The target was cytoplasmic dynein light chain 1.

Target sequence: MDQVIVKASDMGDEMQQEVFRIAEEAMREHTLEREIASVIKKEMDSRYGHTWHVIVGRSFGSYVTHEKGKFVYFYVGPLALLVFKT

Starting minibinder: MSLEELKREIADAVARALAVGNDPKYEGYYSSVIFLADDEKQMEEAVEFLRGLLEIARKIGKMEAIFIFPYKDENGEVQFKVIEFDSENPNN

Modelled complex:
């Protein structure tokens, strides 16, 4: 499993580590980017309340408005993951 | 994407982030934008343009945003430039 590399985040350390654990678990069990994103979103909604949004891909631009403290953008190997709450 | 196209996207993003920052409906919200740059040179030119716009934005409204520029370096590895901006705290 490739290491997590955080590129941008305003998320607190405890929640951020939980996001990484959930993402690593999802990537271990799924290879399709959409399925990985779906698992992460569902776990985050369950643990922290609605509404979370997740994008998983190799290259994408984005523009999101999100709750302060609820945004992280990170890489695991070649995959970029964007996780944020509205 | 051409540098001119990227500059237009940056200008649009700053305008939208200002609109969000000055809308009480979005109090407690932050804008985060990812701009794909082709290489380090394009990233550097785009960041220079962004910084000029941010100097203006600081004077005309409230804004909190993160601007992220992934790009490929000379070895083909993805690198990032991140600009965090808070119009109410430019030096603090």
């Amino acid at each position: 499993m490739d290491q997590v590399i955080v590129k941008a985040s305003d998320m607190g350390d405890e929640m951020q580590q939980e996001v990484f654990r959930i993402a690593e678990e999802a990537m271990r069990e799924h290879t399709l980017e959409r399925e990985i994103a779906s698992v992460i979103k569902k776990e985050m909604d369950s643990r922290y309340g609605h509404t979370w949004h997740v994008i998983v891909g190799r290259s994408f631009g984005s523009y999101v408005t999100h709750e302060k403290g609820k945004f992280v953008y990170f890489y695991v190997g070649p995959l970029a993951l964007l996780v944020f709450k509205t | 994407m051409s540098l001119e196209e990227l500059k237009r996207e940056i200008a649009d993003a700053v305008a939208r982030a200002l609109a969000v920052g000055n809308d009480p409906k979005y109090e407690g919200y932050y804008s985060s934008v990812i701009f794909l740059a082709d290489d380090e040179k394009q990233m550097e030119e785009a960041v220079e343009f962004l910084r000029g716009l941010l100097e203006i934005a600081r004077k005309i409204g409230k804004m909190e945003a993160i601007f992220i520029f992934p790009y490929k370096d000379e070895n083909g590895e993805v690198q990032f430039k991140v600009i965090e901006f808070d119009s109410e705290n430019p030096n603090n």

All structures and outcomes here were computed rather than measured, with each mutation's effect inferred from how a prediction rated the interface.

The first round combined Ala13Trp + Gly28Tyr. Ala13, in the binder's first helix, lay against target Tyr63 and hydrogen-bonded to it through its backbone, while Gly28, in a loop, paired with the backbone of target Lys68. The variant ranked far lower than the starting design and could not be placed reliably on the target. Either large ring may have lacked room.

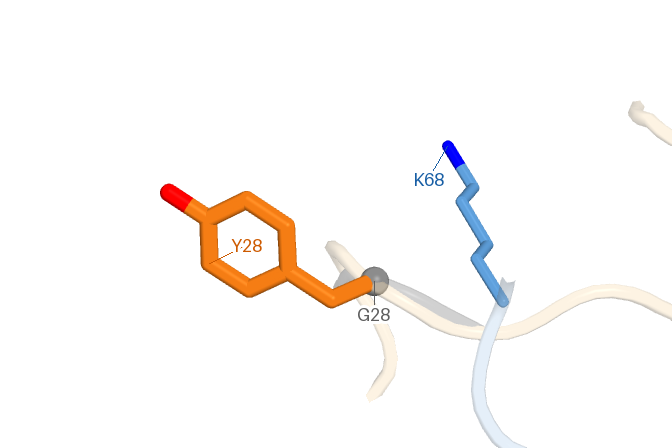
Gly28Tyr beside target Lys68, with the old residue in gray, the new one in orange and the target in blue. Throughout, dashed lines are the polar contacts of just the one model drawn; the text follows the consensus of the predictions, so the two can differ.

Round two made Tyr30Glu in the binder's first strand, where the tyrosine had touched target His66 and Lys68 and shared a backbone hydrogen bond with His66. Computed binding went up, and this design became the incumbent. The glutamate kept those contacts. Its charge may have suited Lys68, although it also came close to the target's acidic Asp10.

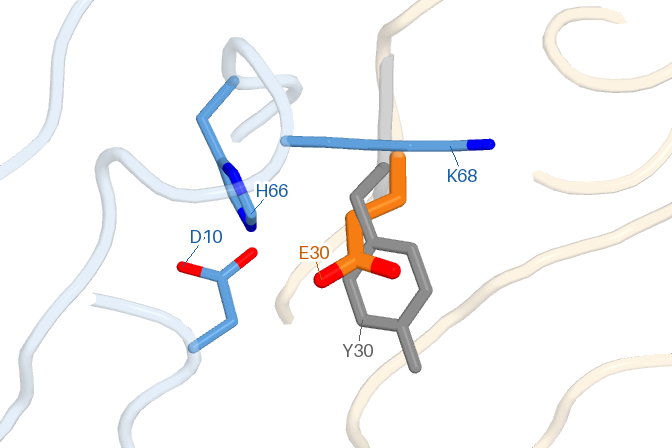
Tyr30Glu with target Asp10, His66 and Lys68.

Next, Ile66Arg replaced a second-strand residue that rested on target Phe71. It ranked higher and was carried forward. The arginine only grazed target Ala8, Asp10, His66 and Phe71, but binder Ser31 and Ser32 picked up hydrogen bonds to target Tyr63 and His66, respectively. Those bonds, or a positive charge near Asp10, may have explained the gain.

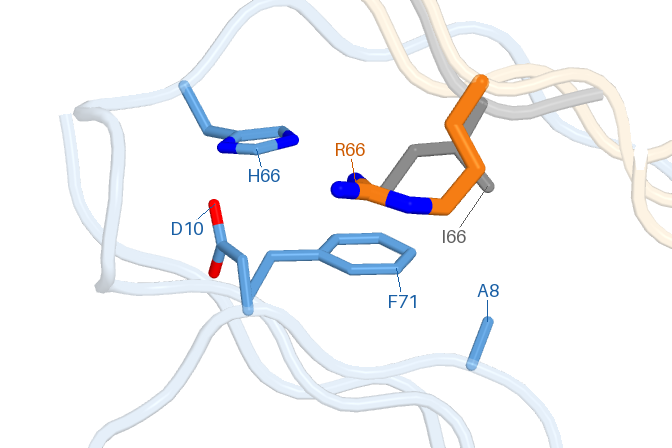
Ile66Arg with target Ala8, Asp10, His66 and Phe71.

Arg51Glu reversed a charge in the binder's second helix, at a position with no lasting target contact. The ranking hardly moved, and the incumbent stayed. The glutamate was likewise out of contact, probably too remote to matter.

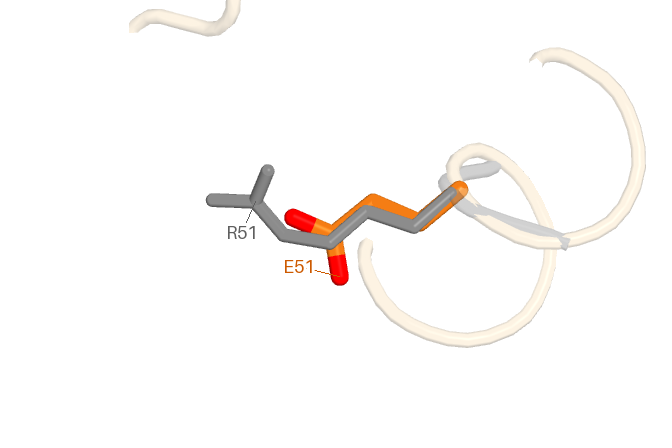
Arg51Glu, with no target residue near enough to draw.

In round five, Ile34Tyr altered a first-strand residue that nestled against target Gly61, Ser62, Tyr73 and Leu82 and paired with the Ser62 backbone. Computed binding fell sharply. No dependable bound arrangement emerged, suggesting that this pocket could not take a longer, hydroxyl-tipped ring.

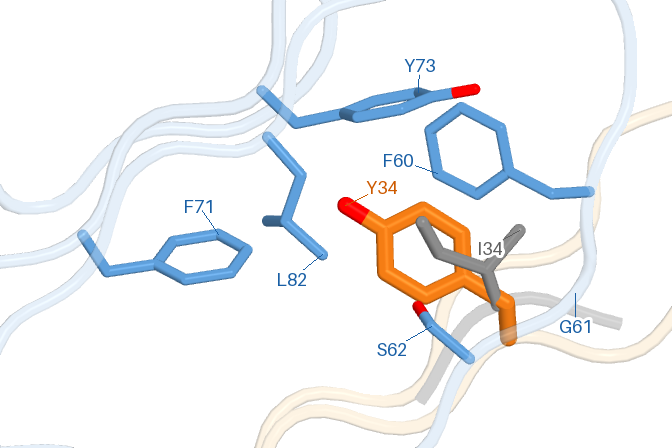
Ile34Tyr among target Phe60, Gly61, Ser62, Phe71, Tyr73 and Leu82.

Val78Ile enlarged a third-strand side chain that just reached target Tyr75. The design ranked about level with the incumbent and was not kept. Isoleucine did sit more fully against the ring, but that extra packing apparently counted for little.

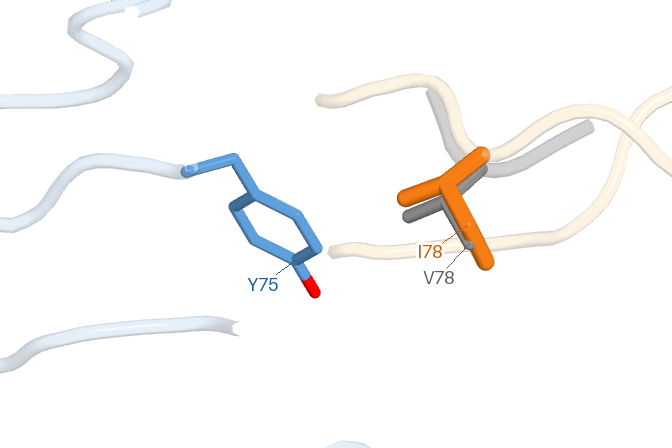
Val78Ile beside target Tyr75.

Tyr29Phe removed the hydroxyl from a first-strand ring lying across target Thr65, His66, Glu67 and Thr86. Computed binding was essentially unchanged, and the tyrosine stayed. Phenylalanine touched the same residues, so the ring was probably doing the work.

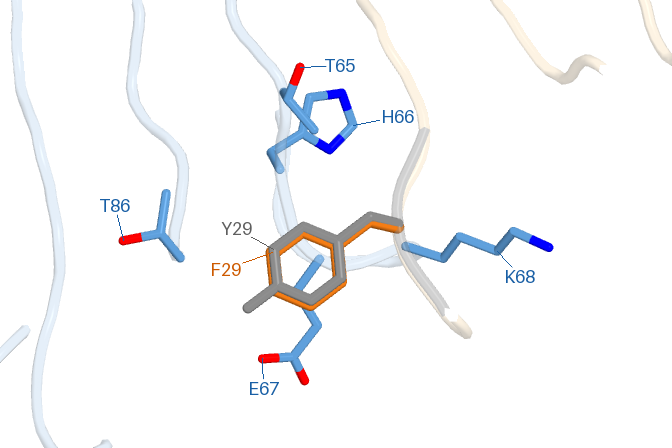
Tyr29Phe with target Thr65, His66, Glu67, Lys68 and Thr86.

Round eight tried Val33Arg, where the first-strand valine had leaned on target Tyr63. It ranked far lower. The arginine still touched Tyr63 and added a hydrogen bond to the backbone of target Ser62, but binder Ala13 lost its bond to Tyr63. A long, charged chain may have disturbed the way helix and strand closed around that ring.

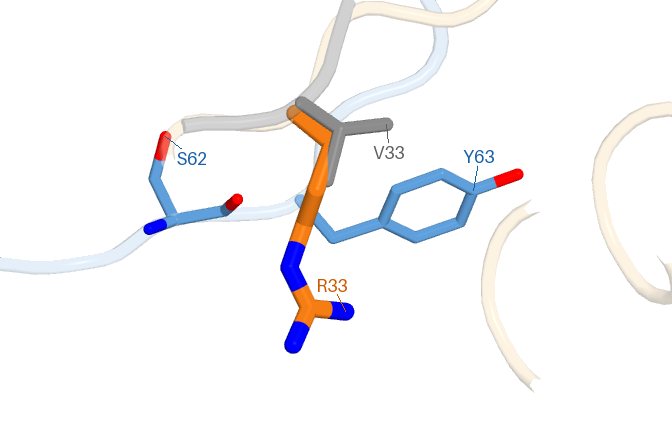
Val33Arg with target Ser62 and Tyr63.

Tyr29Phe + Glu64Lys paired the earlier ring mutation with a charge reversal in the second strand, where Glu64 had formed a salt bridge to target Lys68. Computed binding went down. Phe29 kept its neighbors, whereas Lys64 put a positive charge beside Lys68. Since Tyr29Phe alone had been neutral, exchanging attraction for repulsion was the likely cause.

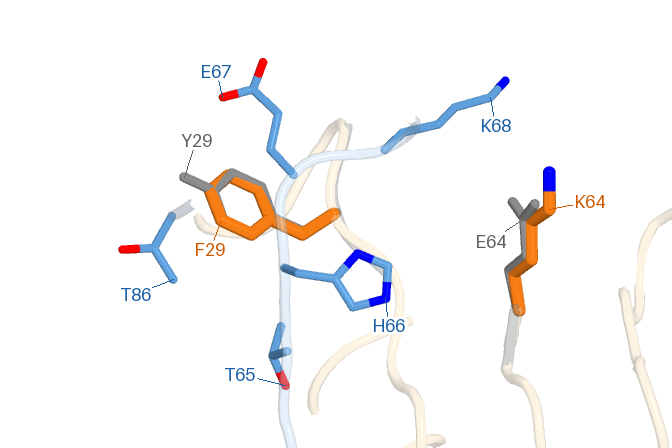
Tyr29Phe + Glu64Lys with target Thr65, His66, Glu67, Lys68 and Thr86.

Round ten, Ala13Phe + Leu36Val, changed the helix alanine on target Tyr63 and a first-strand leucine that lay against target Phe60. The pair ranked lower than the incumbent. Phe13 touched Tyr63, but the hydrogen bonds to that tyrosine from binder positions 13, 17 and 31 disappeared, and Val36 scarcely reached Phe60. Crowding at one site, looser packing at the other, or both could have been responsible.

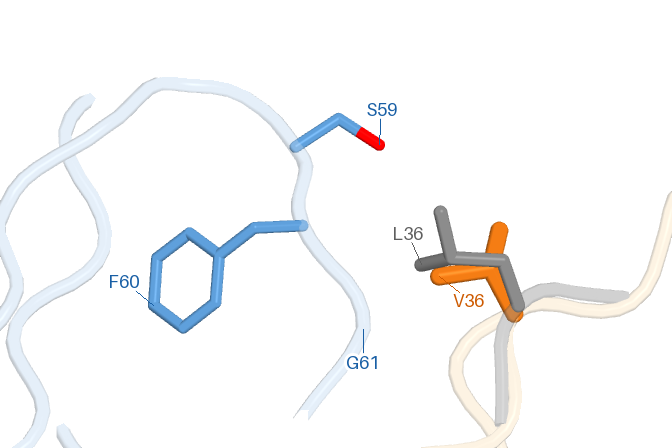
Leu36Val with target Ser59, Phe60 and Gly61.

Ala13Ile + Arg66Leu put a branched residue at the same Tyr63 contact and removed the arginine that skirted target Asp10 and Phe71. A large drop in computed binding followed, and the binder's placement became uncertain. Added bulk in the helix and the loss of positive charge were both plausible causes, and this round could not separate them.

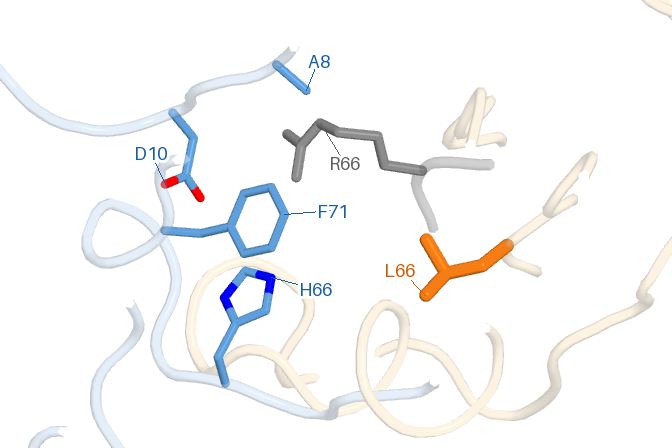
Arg66Leu laid onto the earlier design's pose, with target Ala8, Asp10, His66 and Phe71.

Then came Arg16Tyr + Pro70Ile. In the first helix, Arg16 had rested on target Tyr63, while Pro70, in the second strand, lightly brushed target Tyr73. This variant ranked much lower. Tyr16 still met Tyr63, Ile70 made only glancing contact with target Phe60 and Tyr73, and binder Ser31 switched its hydrogen bond from Tyr63 to target Thr65. These modest shifts did not explain so large a loss.

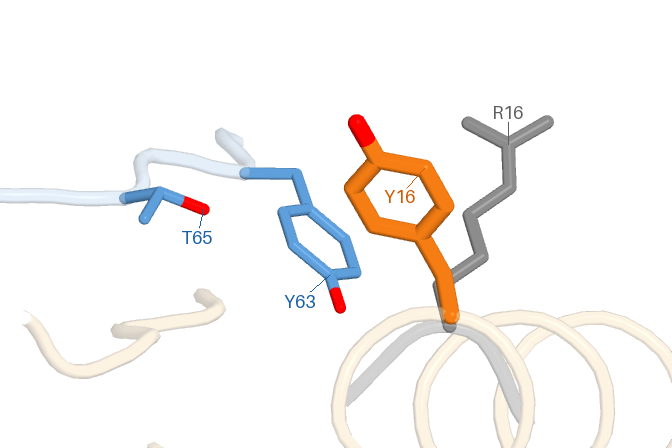
Arg16Tyr with target Tyr63 and Thr65.

Round thirteen made Ala17Val + Ser32Arg. The backbone of Ala17, in the first helix, had bonded to target Tyr63. Ser32, in the first strand, had paired with target Val64, hydrogen-bonded to His66 and touched Phe71. Computed binding went down steeply. Arg32 kept those contacts and even formed a salt bridge to target Asp10, and Val17 packed against Tyr63, but binder Ala13 and Ser31 lost their bonds to that tyrosine. Accommodating the larger residues may have cost more than the new contacts returned.

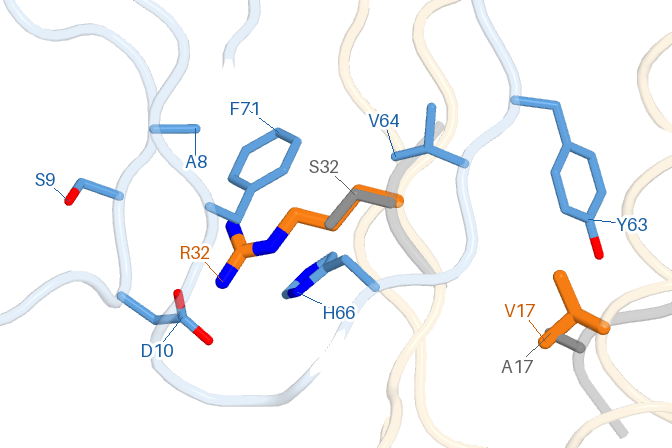
Ala17Val + Ser32Arg with target residues including Asp10, Tyr63, Val64, His66 and Phe71.

Pro70Lys + Asn92Gln changed the proline near target Tyr73 and the binder's C-terminal residue, which had no stable partner on the target. The design ranked higher and became the incumbent. Lys70 hydrogen-bonded to target Ser59 and Tyr75 and to the backbone of Arg58, while Gln92 stayed out of contact. The lysine's long reach and polar tip offered a plausible explanation, though neither mutation was tested alone.

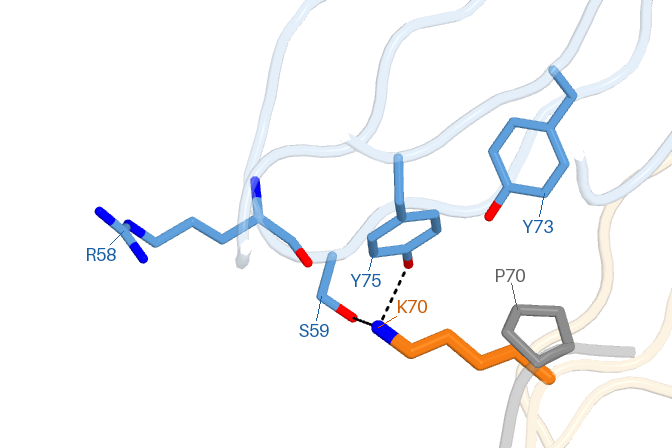
Pro70Lys with target Arg58, Ser59, Tyr73 and Tyr75.

Round fifteen applied Tyr29Phe to this new incumbent, whose tyrosine still lay across target Thr65, His66, Glu67 and Thr86. The two designs ranked about equally, so the mutation was not adopted. The contacts were preserved, again suggesting that the hydroxyl was dispensable.

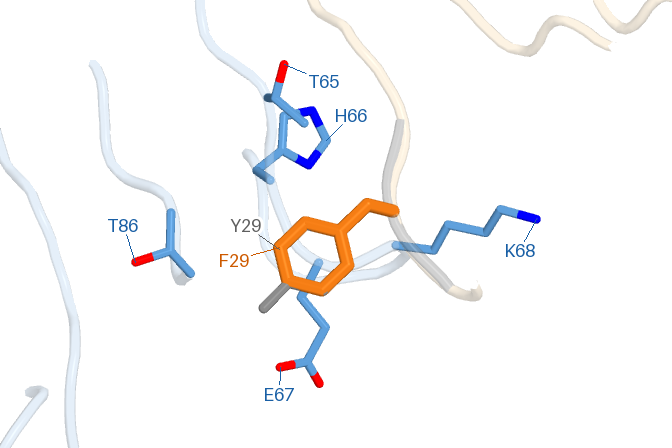
Tyr29Phe alongside target Thr65, His66, Glu67, Lys68 and Thr86.

Ser32Trp changed only the serine that met target Val64, His66 and Phe71. Computed binding dropped a long way, and the prediction settled on no convincing complex. Together with the earlier arginine variant, this suggested that there was little spare room where the strand met the target.

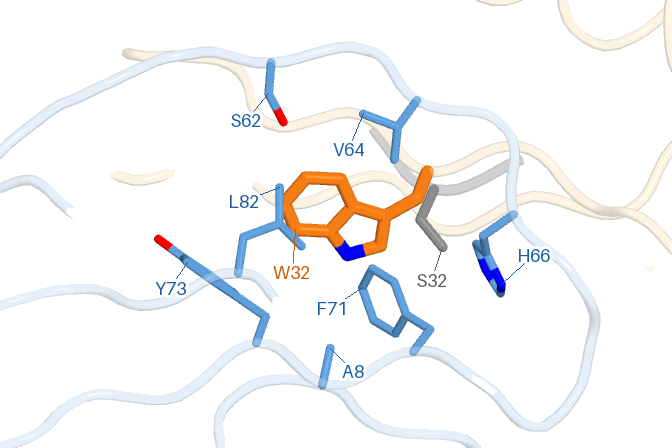
Ser32Trp among target Ala8, Ser62, Val64, His66, Phe71, Tyr73 and Leu82.

Phe80Tyr added a hydroxyl to a third-strand ring that packed against target Lys7, Tyr73 and Tyr75. It ranked lower. The tyrosine retained that packing and gained a hydrogen bond to Tyr75, so the contacts did not account for the decline. Partly burying a polar group may have carried a cost.

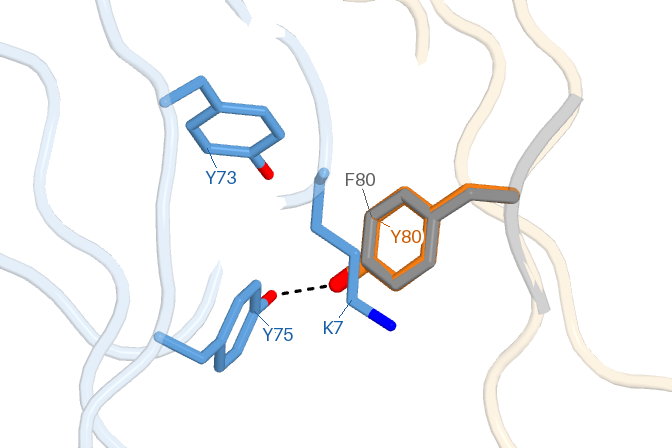
Phe80Tyr with target Lys7, Tyr73 and Tyr75.

Leu36Thr + Phe80Gln made two hydrophobic positions polar: the leucine on target Phe60 and that same third-strand ring. Computed binding was far below the incumbent's. Thr36 lost steady contact, Gln80 retained only target Lys7, and binder Lys70 no longer bonded to target Tyr75. Lost packing against the target's aromatic rings probably mattered, although each mutation's share was unknown.

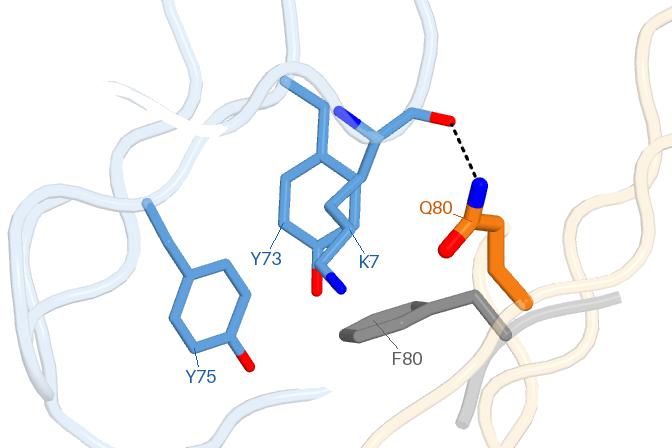
Phe80Gln with target Lys7, Tyr73 and Tyr75.

In round nineteen, Leu36Trp put a large aromatic residue in place of the leucine on target Phe60. The variant ranked far lower. Tryptophan found no lasting contact, binder Lys70 lost its bond to target Ser59, and binder Ser31 again traded target Tyr63 for Thr65. With valine and threonine also making poorer contact, this site seemed to suit a side chain of about leucine's size.

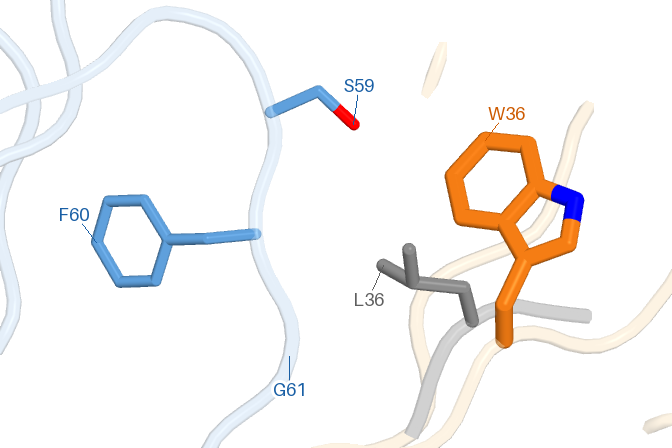
Leu36Trp with target Ser59, Phe60 and Gly61.

The best design was the incumbent from round fourteen, carrying Tyr30Glu + Ile66Arg + Pro70Lys + Asn92Gln. It ranked far higher than the start, and its interface was predicted with confidence.

Final sequence: MSLEELKREIADAVARALAVGNDPKYEGYESSVIFLADDEKQMEEAVEFLRGLLEIARKIGKMEARFIFKYKDENGEVQFKVIEFDSENPNQ

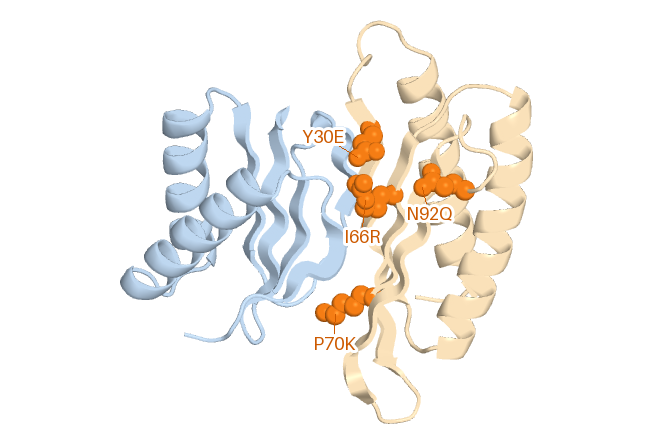
The whole final complex, with the target in pale blue, the binder in pale orange and the side chains that differ from the start as orange spheres.

Against this target, the predictions favored a binder strand whose backbone paired, through positions 28, 30, 32 and 34, with target Lys68, His66, Val64 and Ser62. Along it they preferred a small serine at 32, compact hydrophobic residues at 33 and 34, and leucine at 36, while tyrosine and phenylalanine served equally at 29. The binder's Ala13, Arg16 and Ala17 met target Tyr63, and every variant that enlarged either alanine ranked lower, though always alongside another mutation. Binder Ile68, which was never varied, and Phe80 covered the target's aromatic patch of Phe71, Tyr73 and Tyr75, with a plain ring preferred at 80.

Around that core, the predictions favored charged side chains: glutamates at binder positions 30 and 64 near target Lys68, arginine at 66 near target Asp10, and probably lysine at 70 reaching target Arg58, Ser59 and Tyr75. They disfavored bulky replacements at 32, 33, 34 and 36, a positive charge at 64 and added polarity at 80, even when the replacement brought a new hydrogen bond.